Tuning a nanobody against the chemotaxis phosphatase CheX

The target, CheX from Paucidesulfovibrio, possibly one domain of it: MVMDVKEAVHSAVSATMEEMFFLEPQASDFLWSKVRVLEPCTGSVTMAFPRTLLIQAAHGLFGEQERIREQMLWDTLAEVVNTVAGRIMSNLLPPDSTFRLSVPESGTGWPAKDGEPILYMTDGGGFVVMTDGLADCSE

The starting binder, a nanobody of 113 residues: QVQLQESGGGLVQAGGSLRLSCAASGNINSISNSGWYRQAPGKEREFVAAISLLGNIYYADSVKGRFTISRDNAKNTVYLQMNSLKPEDTAVYYCASGLPLYWGQGTQVTVSS

Here is the predicted structure of the unmutated complex.
Amino acid sequence: MVMDVKEAVHSAVSATMEEMFFLEPQASDFLWSKVRVLEPCTGSVTMAFPRTLLIQAAHGLFGEQERIREQMLWDTLAEVVNTVAGRIMSNLLPPDSTFRLSVPESGTGWPAKDGEPILYMTDGGGFVVMTDGLADCSE
Amino acid sequence: QVQLQESGGGLVQAGGSLRLSCAASGNINSISNSGWYRQAPGKEREFVAAISLLGNIYYADSVKGRFTISRDNAKNTVYLQMNSLKPEDTAVYYCASGLPLYWGQGTQVTVSS
């Protein structure tokens, strides 16, 4: 199967950003979290964020005047991955469908590769999303 | 997408107690970051308490030891038990949940001296 231009560009950008992350920051500068789809299918969504980007996001959850503690970063990351995974499932499934997600698991550094990484950029920095097994969720 | 409805506010004497409820409806995961904020007249909205998706609980210093947040996932409801209420706790209390935060309409708590 010949890869179309959009797919080829997407894949190349994703691979290049993965190499940039490994070349620049230390493993302790990144946090990752993974949620698994438990029903109706088997799959996963993994996200990895630099610590600095998570601090910005945590202010959105806990308020601008709150001192951001380490546990708040893990809570923020878990909320982000759960929200993204829920929206992905809502896009894949028919209206009024139900789905069930695991409690996210998390760790420091770079996560194990579970699918093709996709880089997303914000004003505050970049983060990576990897998905696996989700094509089976749409039946 | 998410709709939040607070209840349980009212008038109470100083030293008394109230229990606030925040029922979530709409297209939601049953587990999400949820919290309570409050706003007194002429003041900025301030953080009160939160319970995270992972179950971690946070309190503002001003309410620590007096307020307790809890969650019933089966009912998609978050509670704020407020004990030893003081006049300075008088405010509109807002429930917030999700990312970005979705806000309820608020419930008035008035603590008389």

The site is mostly helical. The target offers acidic D75 and E79, polar N82 and T83, and hydrophobic surface at L61, F62, M72 and, in a loop, F99. At the outset, the binder's CDR1 loop lies along target E79, N82 and F99, CDR2 gathers around target D75, and CDR3 rests against target L61, E79 and V80.

Every structure and outcome here is computed, and none is measured. Numbering runs sequentially along each chain, without an antibody scheme. Each design makes swaps in the best binder so far, the incumbent, and residues are the binder's unless marked as the target's.

1. Should N29Q, in CDR1, bind worse than the starting nanobody? Result: No, it is predicted to bind about the same. Asparagine and glutamine both lean on target F99, so the longer amide seems to add little. Framework F47 loses touch with target E66 at no evident cost. The start remains the incumbent.

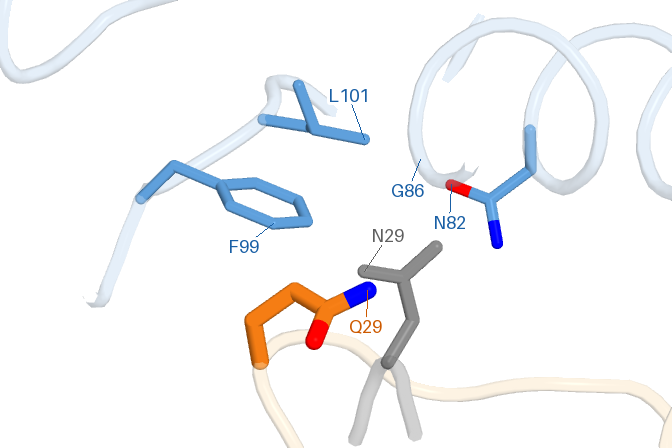
N29Q beside target N82, G86, F99 and L101, with the old side chain gray, the new one orange and target residues blue. These views use one predicted model apiece and draw its polar contacts as dashes; the discussion ignores those that don't recur across predictions.

2. Does Y58W, in CDR2, leave affinity intact? Result: No, predicted affinity drops sharply. Tyrosine lies against target F62, R69, M72 and D75 and hydrogen-bonds to that aspartate. Tryptophan is bulkier and has no hydroxyl, which may spoil the fit, but the variant cannot be placed reliably, so its contacts are unknown. We keep Y58.

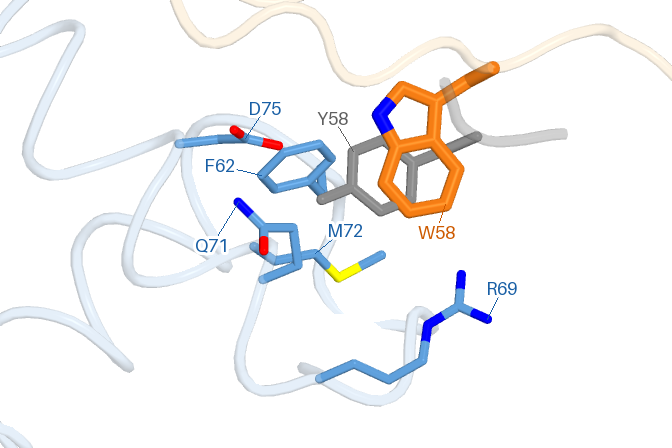
Y58W among target F62, R69, Q71, M72 and D75.

3. Would S32Y, in CDR1, outcompete the incumbent? Result: No, it is expected to lose. Serine hydrogen-bonds to target E79, whereas tyrosine settles against target N82, and F47 parts from target E66. A large ring is probably a poor trade on this polar stretch of helix. The swap is dropped.

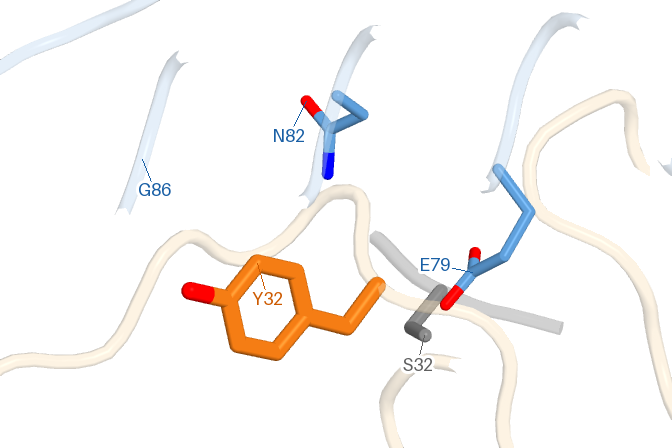
S32Y with target E79, N82 and G86.

4. In which direction do N29D and S32L in CDR1, with L53E in CDR2, push binding? Result: Steeply downward, as modelled. No dependable pose emerges, so we reason from the incumbent, where N29 touches target F99, S32 bonds to target E79, and L53 nestles against target A78, N82 and P104. New carboxylates may be unwelcome at an acidic site, and leucine cannot make serine's side-chain bond. We cannot single out a culprit, and keep none of the three.

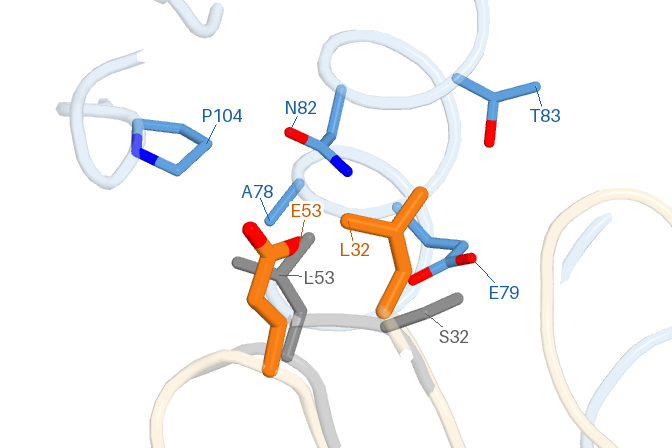
L53E and S32L, with the variant laid onto the earlier design's pose, near target A78, E79, N82, T83 and P104.

5. Is a design with I28T, S52T and G98N, one swap in each CDR, worth making for tighter binding? Result: Yes, it is predicted to bind better. G98 only grazes target L61 and E79, while asparagine reaches target T83 and hydrogen-bonds to it. T52 keeps serine's bond and packing with target D75, and position 28 has no steady contact either way. Elsewhere, N27 meets target F99, N29 bonds to that residue's backbone and L54 reaches target D75, while F47 leaves target E66 and L99 leaves target L61. The new bond to target T83 is an attractive explanation, but the swaps arrive together. All three enter the incumbent.

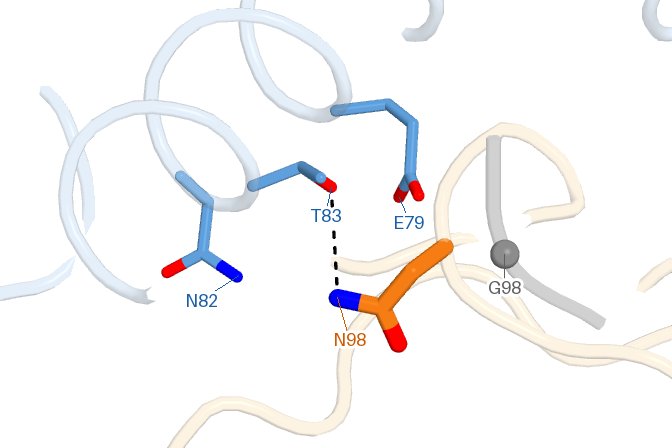
G98N with target E79, N82 and T83.

6. Do Y58P in CDR2 and L99G in CDR3 favour binding or disfavour it? Result: They disfavour it, by prediction. Proline still touches target F62 but gives up target M72 and D75, hydrogen bond included. Glycine keeps the backbone bond to target E79 without leucine's packing against target E79, V80 and T83. N29 also loses its bond to target F99. Both swaps plausibly remove useful surface, and neither is kept.

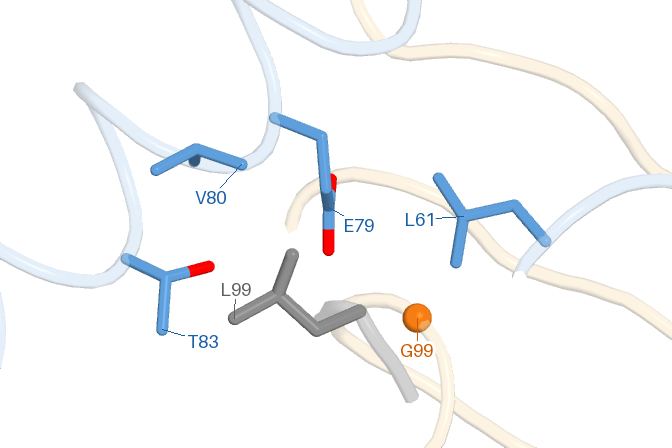
L99G with target L61, E79, V80 and T83.

7. Should S32G in CDR1, with L101I in CDR3, bind worse than the incumbent? Result: No, it is predicted to bind better. Glycine surrenders serine's bond to target E79 and its packing against target N82, merely brushing both. Isoleucine meets target R87 just as leucine does. The contacts do not explain the gain, though glycine might let the loop settle more comfortably. Both swaps carry forward.

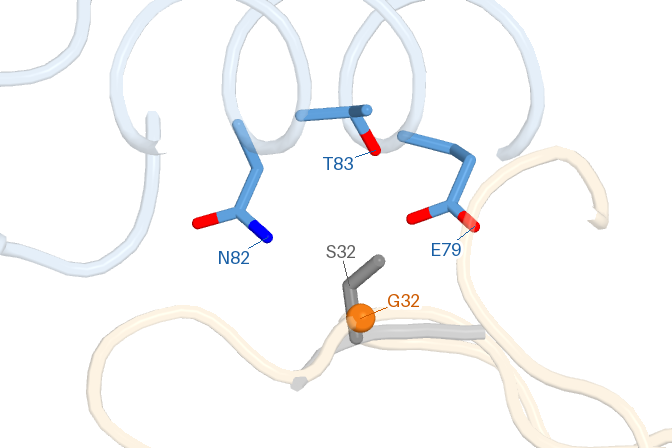
S32G with target E79, N82 and T83.

8. Do N27R in CDR1 and L54T in CDR2 leave affinity intact? Result: No, computed affinity falls a long way. N27 bonds to target S90, whereas arginine bonds to the target backbone at S90, P94, S97 and F99 and to the target S97 side chain. Its neighbours shift: T28 takes over target F99 packing from N29 and S30, and N29 turns to target R100 and L101. Threonine at 54 exchanges leucine's packing against target D75 and A78 for a bond to the aspartate, and T52 leaves target F62. Lost hydrophobic contact or a rearranged CDR1 may be the cost, so new hydrogen bonds are no guarantee. The incumbent stands.

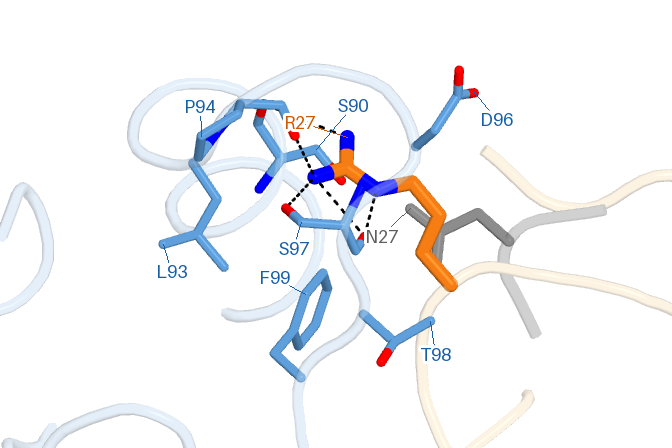
N27R with target S90, P94, S97 and F99 among the residues drawn.

9. Would a design with G32S, T52S and I101L, restoring a starting residue in each CDR, outcompete the incumbent? Result: No, it is expected to lose heavily. S32 only skims target E79 and N82, as glycine does, and L101 still meets target R87. S52 holds target D75 but lacks threonine's contact with target F62. In CDR1, N27 lets go of target S90, and S30 of target N82 and F99. This is design 5 except for serine at 52, and the fall exceeds the gain in design 7, suggesting that threonine's methyl group matters. No reversal is kept.

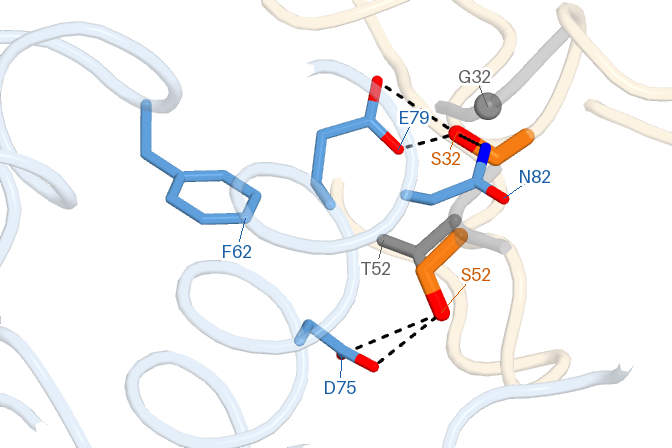
T52S and G32S with target F62, D75, E79 and N82.

10. In which direction does N33G, in CDR1, push binding? Result: Upward, in the prediction. Asparagine's packing against target E79 disappears, but the backbone bond to it survives. L53 gains its own backbone bond to that glutamate, and Y102 bonds to target R87. In exchange, N98 loses its backbone bond to target E79, T52 leaves target F62 and L99 leaves target V80. Removing the side chain probably lets the carboxylate approach the CDR2 backbone. This lone swap earns the credit and joins the incumbent.

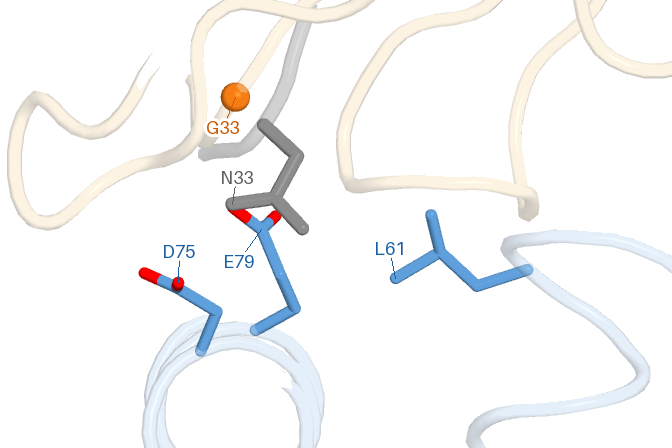
N33G with target L61, D75 and E79.

11. Is N27Q, in CDR1, worth making for tighter binding? Result: Probably not, since modelled binding looks unchanged. Either amide hydrogen-bonds to target S90. N29 loses its bond to the backbone of target S97, and Y102 its bond to target R87, which suggests that neither is decisive. We stay with N27.

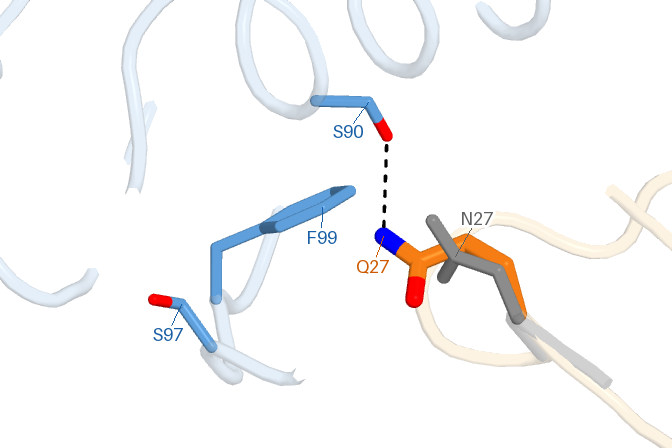
N27Q with target S90, S97 and F99.

12. Does S30G, in CDR1, favour binding or disfavour it? Result: Neither, the prediction suggests. The bond to target N82 comes from the backbone, so glycine keeps it. Serine's contact with target F99 goes, as does the bond from N27 to target S90, apparently at little cost. The incumbent is unchanged.

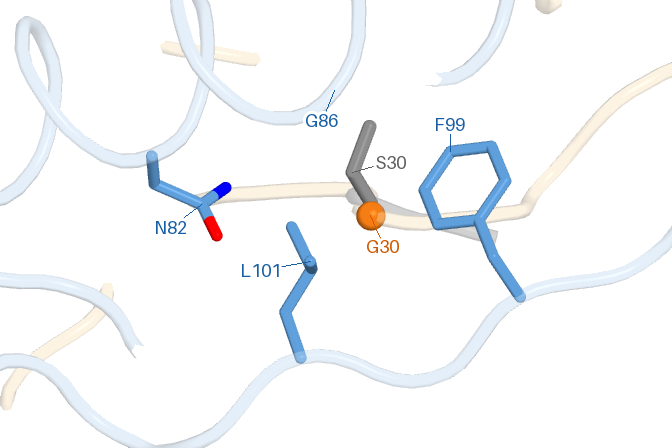
S30G with target N82, G86, F99 and L101.

13. Should S30Y, N56H and N98L, spread across the three CDRs, bind worse than the incumbent? Result: Yes, predicted binding is worse. Tyrosine keeps serine's contacts and spreads onto target T83, G86 and R87. Histidine keeps asparagine's contacts and adds a bond to target Q71. Leucine at 98 abandons the bond to target T83 and lies against target E79. Among other shifts, L99 trades target L61 for target V80 and T83, L54 leaves target W74 and N27 leaves target S90. Replacing a polar bond with a greasy group beside a charge may outweigh the gains, though no swap is isolated. All three are dropped.

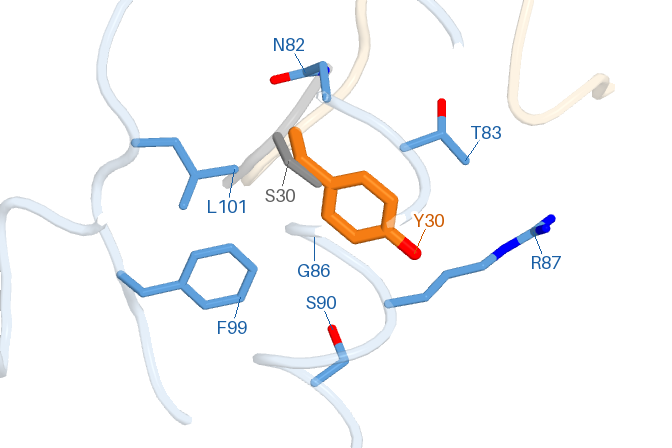
S30Y with target N82, T83, G86, R87 and F99 among the residues drawn.

14. Does N56Q, in CDR2, leave affinity intact? Result: Yes, predicted affinity holds. Glutamine still rests against target Q71 and D75 but lacks asparagine's hydrogen bond to the latter. That bond may be dispensable because T52 and Y58 also serve the aspartate. With nothing gained, N56 stays.

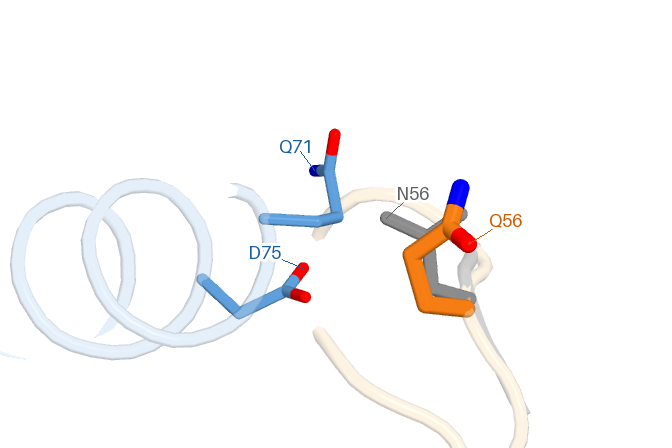
N56Q with target Q71 and D75.

15. Would I31G in CDR1, with Y58R in CDR2, outcompete the incumbent? Result: No, it is predicted to lose by a wide margin. I31 hardly reaches target N82, while glycine makes a backbone bond to it. Arginine stays against target F62 and M72 but, despite its positive charge, loses tyrosine's bond and packing with target D75. Binder D61 comes close to the like-charged target E66, and bonds from N27, L99 and Y102 to target S90, E79 and R87 vanish. Losing tyrosine is the likelier cause given design 2, although I31G may contribute. Neither is kept.

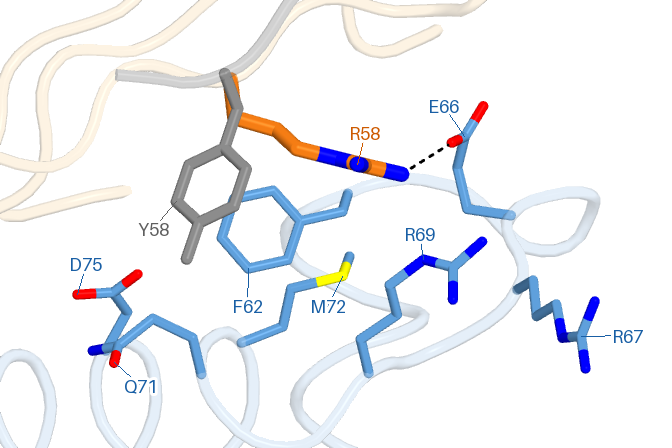
Y58R with target F62, E66, M72 and D75 among the residues drawn.

The best overall is design 10, carrying I28T, S32G, N33G, S52T, G98N and L101I. It is predicted to bind far better than the start, with a confidently modelled interface.

Its sequence: QVQLQESGGGLVQAGGSLRLSCAASGNTNSIGGSGWYRQAPGKEREFVAAITLLGNIYYADSVKGRFTISRDNAKNTVYLQMNSLKPEDTAVYYCASNLPIYWGQGTQVTVSS

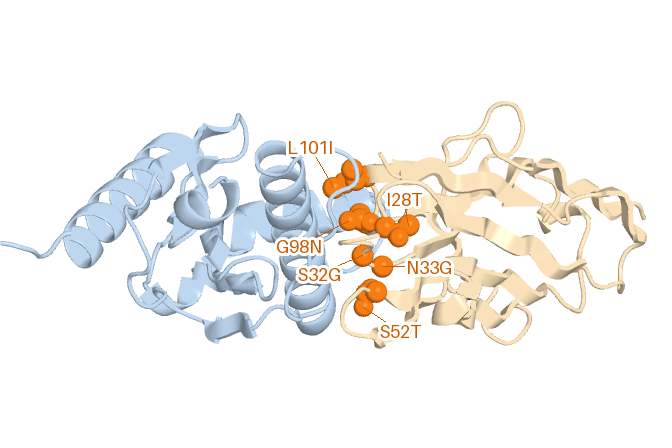
The whole final complex, target pale blue and binder pale orange, with side chains that differ from the start as orange spheres.

So what does CheX want from a binder? Around target D75, the predictions favour neutral hydrogen-bond donors that also pack: threonine at 52 and tyrosine at 58, whose ring covers target F62 and M72. Near target E79 they favour room for backbone bonds, with glycine at 33 and, less certainly, at 32. The favoured design also offers an amide at 98 to target T83, and keeps leucines at 53 and 54 over target A78 and at 99 over target L61, though these positions are only ever changed alongside others. Positions 27, 29, 30 and 56 tolerate modest swaps without predicted gain.

The predictions argue against replacing Y58 or putting bulk at 32. They also disfavour combinations that add acidic residues, shrink the interface leucines, place arginine at 27 or make 98 hydrophobic, even when fresh contacts appear.